# Fitting a nanobody to the surface of DsrO

The site on DsrO, a putative bacterial electron transfer protein associated with sulfite reductase, posed a mixed chemical problem. Charged side chains lay near hydrophobic ones across a surface of helices and loops. A binder had to cover nonpolar groups without stripping water from charges and leaving them unpaired.

The target sequence was: MNEQRREFIRLAGMGFLASVGATCGLMSSAPLEATDLTVFADSGNGAVRWGMLVDTRKCREGCNKCIESCHTVHNVPDFASAKERVQWIEKRPVASLFSERKALPAQSATLPALCNHCAKAPCVTACPTSAIFRRYDGIVGLDFHRCIGCRACMTACPYSAISFNWKAPRPAIKSLSDGYPTREQGMVEKCNFCSERLAKGLMPACAESCPEHALVFGNLNDPASEIRTLLASSRTLQRKAEQGTKPSVFYII

The starting nanobody was: QVQLVESGGGLVQPGGSLRLSCVDSRSDPIPHPTNWYRQAPGKERELVAALLLFDSTDYADSVKGRFTISRDNAKNTVYLQMRDLKPEDTAVYYCNLRPRLGEPRSPWGQGTQVTVSS

Predicted structure:
């Protein structure tokens, strides 16, 4: 009950400040509505920190190209039943993404939602075998060989971004891609920021397939990157920021 | 660095057809996604057609139903088939890749001029 009434407001904060004094400003407590740039400062590694930005103003009504490409590339099974559905990315009603914040200037009734690759990921803490882990580049990865199917990560994730293979997935895959392994019954799976594609210098499939360039992927630690430029110049929100997960996915509003 | 070369432009009458070709300068396979753009005099370059992963396609509203983007893997060529051409389609047409991770956009080619005259 109380979580339904919480306001989930994140606004694009200050323009990017490159001066030495901006380091202190970046660590200052911004309003809850502002983008939390301290996530970049707290990475510990600093070399690369991957993030995704969804431009709600550009996502086209009725378009599913991001879902289609992601699920084809990653051999995501296509089960008809909602109880059995496996998804790495989905489009969800705008009202369901942000509690209390219903009036976004979105062109589409639905917007992309994927794993937030949280800097303080509760799914990592919950995994008893370390099958889910956080990489130094900020990606929350999953080693299928270590997964015991306990689903603790699904309970821990506040975004419902983790799916479980209730049935054998191979028969529900129309056309096998040879670029990514299939999973087995009794395993979880989730968006991995296309880590196998990044290793080859390729963009995530969802971003590459968006005709409107509504999905922007980049290095949050690179001030010259498109994602950093947009974060500095736009109002943005993160989903359920008050949960303390520190999401790496941002929404332009 | 991939360099793409456009060809197949020309002068046509309204209602006519042209097929533009896009090839790698070394005849190598063209990586996805590959897009066609156009730039009319005094205007900004605009996306016309996109060839996305798994040969999914998308088109600007102004050309939808008249233009078709396609690929011939045997010839390592991406095509833009233009039908029912109109004077407002007059522009220099370019093909280019979407930017790769951590890299700037690939260089623009010379383009190929399409002129639709009444």
């Amino acid at each position: 009950m109380n979580e339904q009434r919480r306001e989930f407001i994140r606004l694009a904060g200050m323009g990017f400040l490159a001066s030495v004094g901006a380091t202190c400003g970046l660590m200052s407590s911004a309003p809850l509505e502002a983008t939390d740039l301290t996530v970049f400062a707290d990475s510990g590694n600093g070399a690369v920190r991957w993030g995704m930005l969804v431009d709600t103003r550009k996502c086209r009504e009725g378009c599913n190209k991001c879902i289609e490409s992601c699920h084809t590339v990653h051999n995501v099974p296509d089960f008809a039943s909602a109880k059995e559905r496996v998804q790495w990315i989905e489009k969800r009603p705008v009202a369901s993404l942000f509690s209390e914040r219903k009036a976004l200037p979105a062109q589409s009734a639905t917007l992309p939602a994927l794993c937030n690759h949280c800097a303080k990921a509760p799914c990592v803490t919950a995994c008893p075998t370390s099958a889910i882990f956080r990489r130094y580049d900020g990606i929350v990865g999953l080693d299928f060989h270590r997964c015991i199917g306990c689903r603790a990560c699904m309970t821990a994730c506040p975004y419902s971004a983790i799916s479980f293979n209730w049935k054998a997935p191979r028969p529900a895959i129309k056309s096998l891609s040879d670029g990514y392994p299939t999973r087995e019954q009794g395993m979880v799976e989730k968006c991995n920021f296309c880590s196998e594609r990044l290793a080859k210098g390729l963009m995530p499939a969802c971003a590459e397939s968006c005709p409107e360039h509504a999905l922007v992927f980049g290095n949050l630690n690179d001030p010259a990157s498109e994602i950093r430029t947009l974060l500095a110049s736009s109002r943005t929100l993160q989903r359920k920021a008050e949960q303390g997960t520190k999401p790496s996915v941002f929404y332009i509003i | 660095q991939v360099q793409l070369v456009e060809s197949g432009g020309g002068l046509v009458q309204p209602g006519g057809s042209l097929r533009l070709s896009c090839v790698d300068s070394r005849s190598d396979p063209i990586p996805h996604p590959t897009n066609w753009y156009r730039q009319a005099p005094g205007k900004e370059r605009e996306l016309v057609a996109a060839l996305l992963l798994f040969d999914s396609t998308d088109y600007a509203d102004s050309v939808k139903g008249r233009f078709t983007i396609s690929r011939d893997n045997a010839k390592n060529t991406v095509y833009l088939q233009m039908r029912d051409l109109k004077p407002e389609d007059t522009a220099v047409y370019y093909c280019n890749l979407r930017p790769r991770l951590g890299e700037p956009r690939s260089p623009w080619g010379q383009g190929t001029q399409v002129t639709v005259s009444s």

All structures and binding outcomes here were computed rather than measured, with designs ranked by a model's score for the interface. Residues were numbered sequentially along each chain, not by an antibody convention. Each design made one replacement in the parent sequence, meaning the best design up to that point.

## CDR3 and the hydrophobic patch

The L101R replacement in CDR3 was predicted to diminish binding sharply, and leucine stayed. The leucine had nestled against target W50, L198, G201, L202, M203 and F217, whereas the arginine design could not be placed reliably. Burying a charge among these largely nonpolar residues was probably too costly.

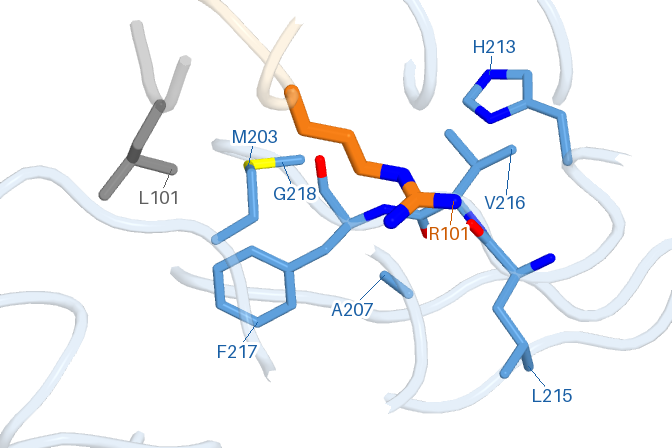
L101R is overlaid on the parent's pose, with the old side chain gray, the new one orange and target residues, including M203, H213 and F217, blue. The close-ups each come from a single predicted structure, whose polar contacts are dashed; a bond that most other predictions lack is treated as absent in the text.

## Backbone and side chains in CDR2 and CDR1

With T57D in CDR2, the design ranked about level with the parent sequence, which was retained. Both residues hydrogen-bonded to target K65 through their backbone, which may explain why the side chain mattered little. New contacts elsewhere, from binder R98 to target H213 and from binder R100 to the backbone of target G201, brought no net advantage.

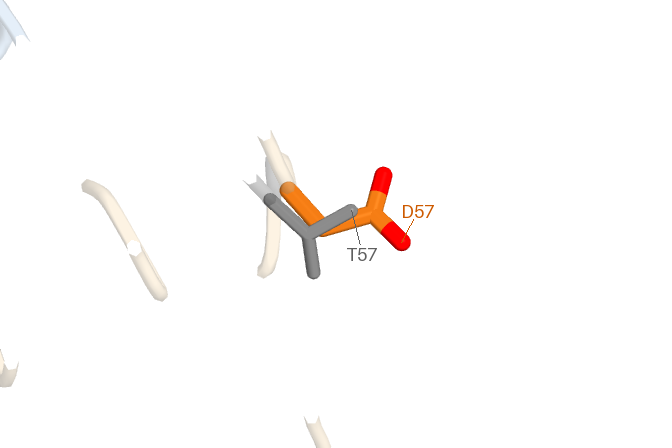
T57D is shown with no target residue near enough to draw.

H32T in CDR1 was superior by the score and entered the parent sequence. Histidine and threonine each only grazed target E208, so the contacts did not explain the gain.

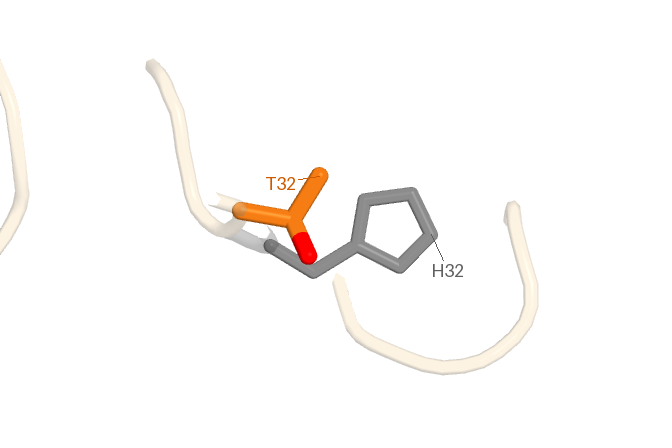
The H32T close-up has no target residue within drawing range.

Next door, P33A was predicted to boost binding greatly, and it too was carried forward. Proline had rested against target E208; alanine kept that contact and added a hydrogen bond from its backbone. Proline lacks the amide hydrogen that other residues can donate, so the replacement plausibly supplied a missing partner for the glutamate. Binder L101 also gained a backbone-to-backbone hydrogen bond with target G201.

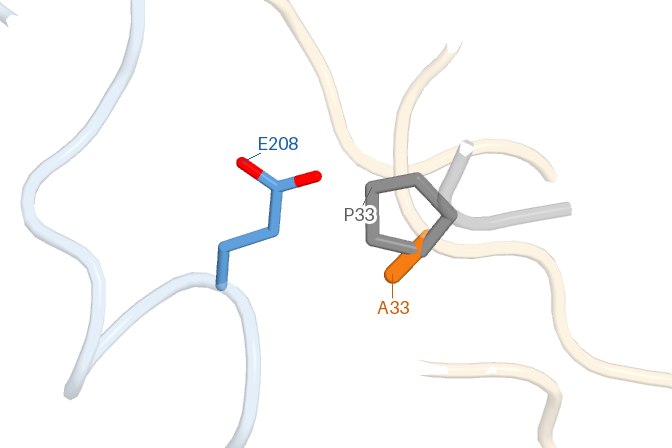
P33A appears beside target E208.

The P31Y design ranked far lower than its parent and was dropped. Proline had only brushed target E208, and tyrosine found no lasting contact. Elsewhere, binder A33 lost both its hydrogen bond and its packing with E208, and binder R105 lost a salt bridge to target E226, although L101 regained contact with target M203. This proline may have held CDR1 in a useful shape.

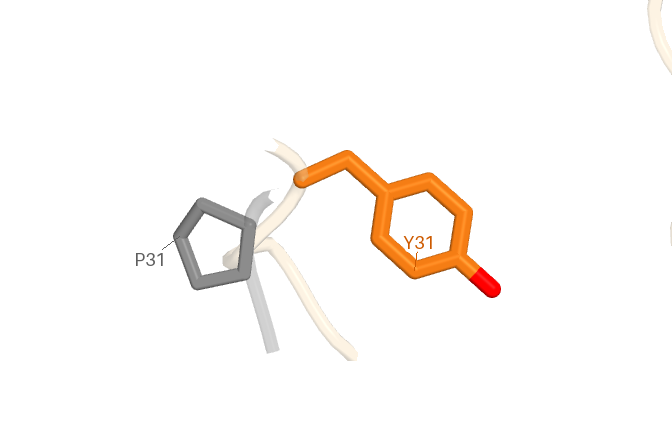
P31Y is pictured without target residues, none being close enough.

## Around the target's charged residues

D58E in CDR2 was expected to reduce affinity and was not kept. Aspartate had formed a salt bridge with target R60 and leaned on P211. The longer glutamate preserved both interactions, packed against target R60 and K65, and added a salt bridge to K65. These extra contacts did not account for the decline, though restraining a more flexible side chain may have carried a cost.

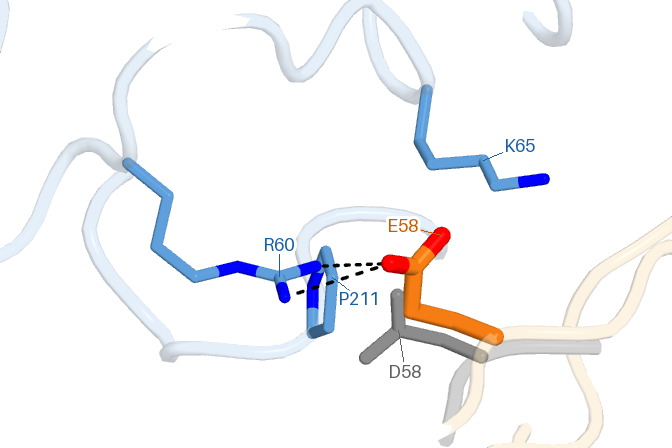
D58E is drawn with target R60, K65 and P211.

Back in CDR1, A33D was markedly inferior by the score, so alanine remained. Alanine had packed and hydrogen-bonded with target E208, but the aspartate design yielded no dependable pose. Repulsion between neighboring carboxylates was a likely cause.

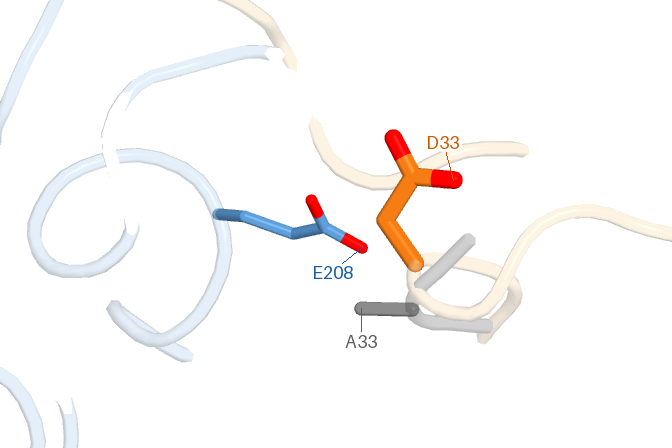
A33D is superimposed on the parent's pose next to target E208.

A steep loss of binding was predicted for D58I, which was set aside. Isoleucine touched target K65 and P211 but could not reproduce the aspartate's salt bridge to R60. Nonpolar packing was apparently a poor substitute for that charge pair.

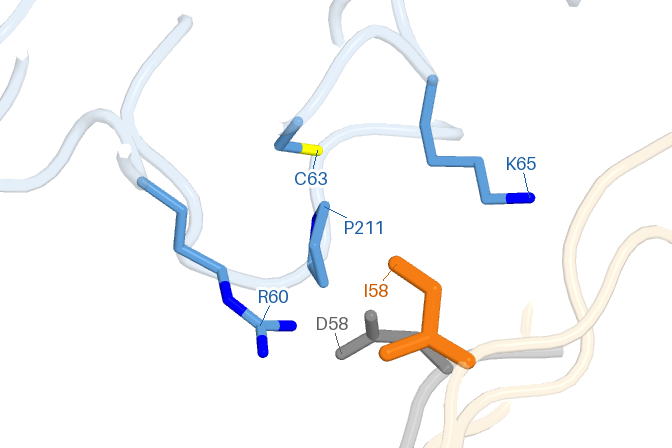
D58I is shown among target R60, C63, K65 and P211.

## Packing around the target's E208 helix

L101M in CDR3 ranked much lower, leaving leucine in place. Methionine reached the same target residues, W50, L198, G201, L202 and F217, added M203, and kept the backbone hydrogen bond to G201. The contacts therefore offered no clear explanation. Together with the arginine result, this suggested that the patch favored leucine's compact, branched shape as well as its nonpolar character.

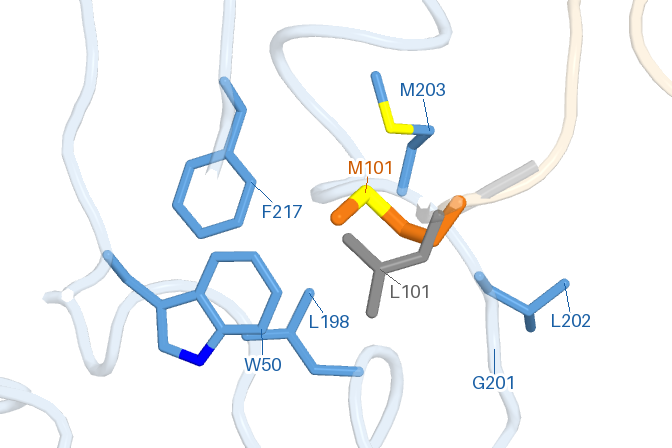
L101M faces target W50, L198, G201, L202, M203 and F217.

The CDR2 replacement L53W was expected to reduce affinity severely and was discarded. Leucine had fitted against target A205 and E208, while tryptophan left the binding arrangement uncertain. Its fused rings may have been too bulky for the space beside the helix.

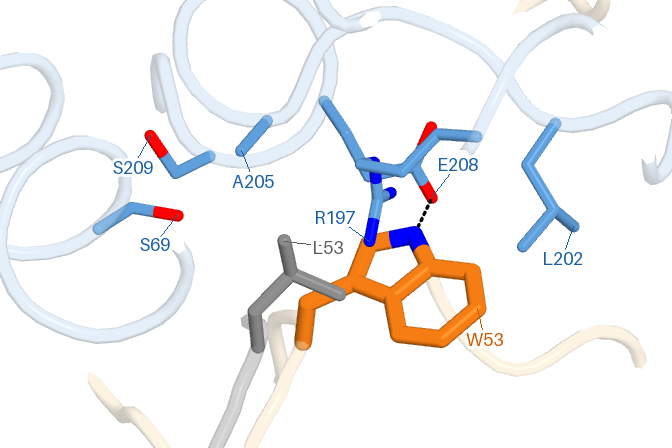
L53W is seen with nearby target residues, including S69, A205 and E208.

R98Y in CDR3 was expected to enhance affinity and joined the parent sequence. Arginine had hydrogen-bonded to target H213 and the backbone of E208 and C210, while packing against E208 and H213. Tyrosine gave up those hydrogen bonds but extended the packing to target M203 and A207, and binder L101 also picked up M203. An aromatic ring plausibly suited this partly nonpolar surface and avoided the cost of removing water from a charge.

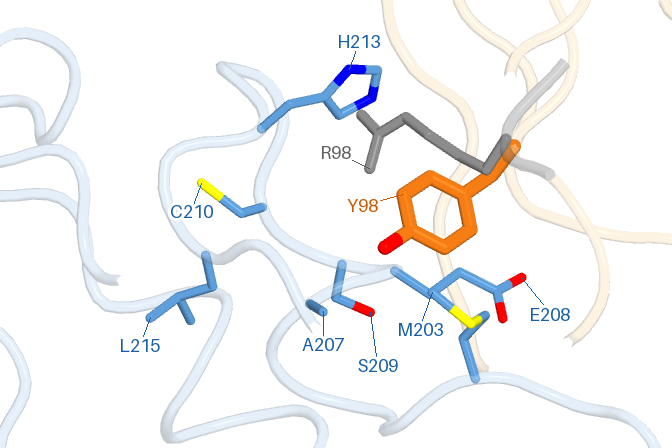
R98Y is displayed with target residues including M203, A207, E208 and H213.

## The target's P211 loop and K65–V73 stretch

T57S left predicted binding essentially unchanged, and threonine was retained. Serine made the same backbone hydrogen bond to target K65. As with aspartate, the result fitted a position that contributed mainly through its main chain.

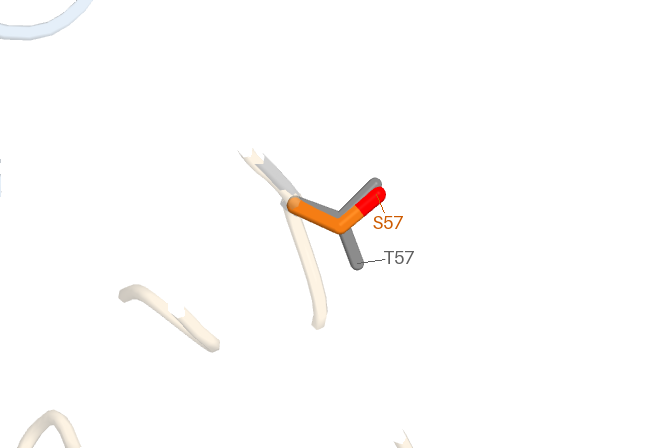
T57S appears alone, with no target residue close enough to include.

N35V in CDR1 was inferior by the score and was not adopted. Asparagine had hydrogen-bonded to the backbone of target P211, whereas valine made no persistent contact. Binder R105 also lost its hydrogen bond and packing with target H213. Valine's side chain has no polar group, so the missing amide probably contributed to the decline.

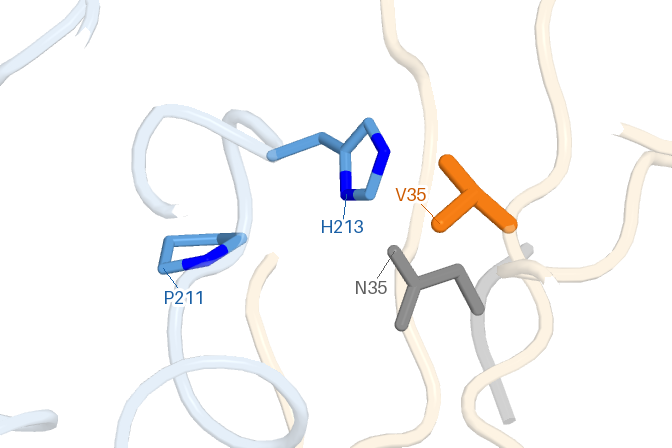
N35V is shown near target P211 and H213.

The F54Y design in CDR2 ranked roughly alongside the parent sequence, which kept phenylalanine. Either ring lay against target T72 and V73, and the added hydroxyl seemed to make little difference.

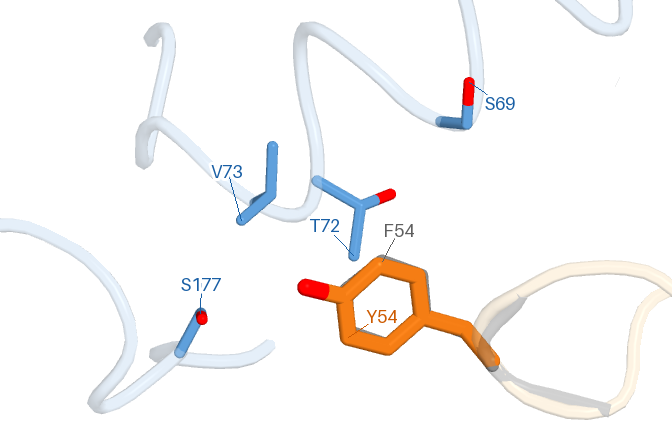
F54Y is drawn beside target S69, T72, V73 and S177.

D58G was predicted to diminish binding substantially, so aspartate stayed. Glycine maintained neither the salt bridge to target R60 nor the contact with P211, and binder R105 stopped packing against target H213. Both uncharged replacements at position 58 thus brought large setbacks and glutamate a smaller one, suggesting that charge mattered most and side-chain length next.

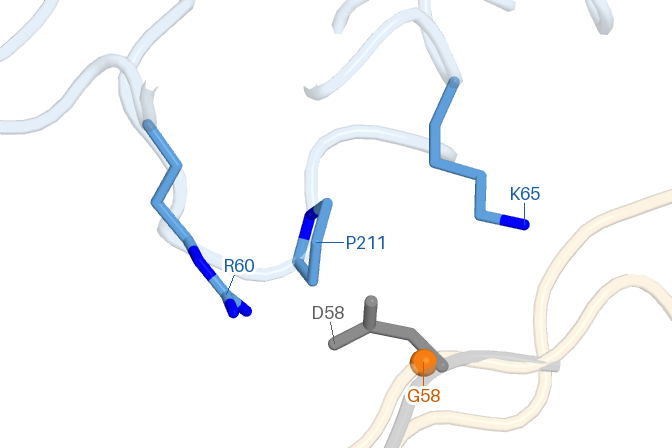
D58G is pictured with target R60, K65 and P211.

## The interface as a whole

The best design carried H32T/P33A/R98Y and ranked far higher than the starting nanobody, with a confidently predicted interface.

Its sequence was: QVQLVESGGGLVQPGGSLRLSCVDSRSDPIPTATNWYRQAPGKERELVAALLLFDSTDYADSVKGRFTISRDNAKNTVYLQMRDLKPEDTAVYYCNLYPRLGEPRSPWGQGTQVTVSS

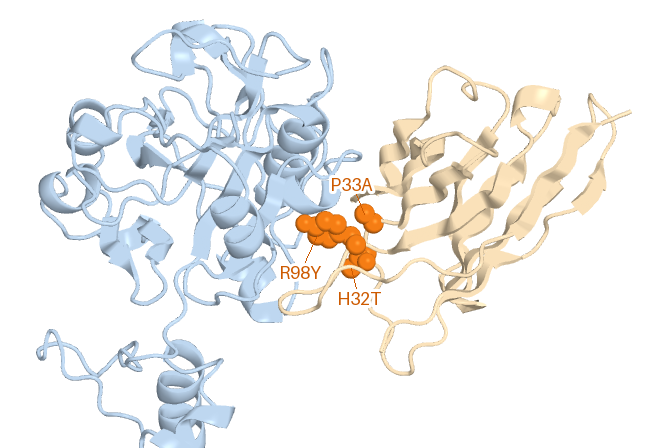
The whole complex shows the target in pale blue and the binder in pale orange, with the H32T/P33A/R98Y side chains as orange spheres.

In CDR3, the predictions favored well-fitted packing: leucine at binder position 101 against the target patch of W50, L198 and F217, and tyrosine at 98 against M203, A207, E208 and H213. In CDR1, they favored a small, uncharged alanine at 33 with its backbone amide available to target E208, and asparagine at 35 to reach the backbone of target P211. Proline at 31 and threonine at 32 were also preferred, for less certain reasons.

In CDR2, the preferred residues were a short acidic aspartate at 58 opposite target R60, leucine at 53, and either phenylalanine or tyrosine at 54. Position 57 tolerated each side chain tried.

The predictions argued against arginine or methionine at binder position 101, an acid at 33, tryptophan's bulk at 53, tyrosine at 31, valine at 35, and lengthening or removing the acid at 58. Overall, they rewarded matched shape and charge more consistently than added contacts.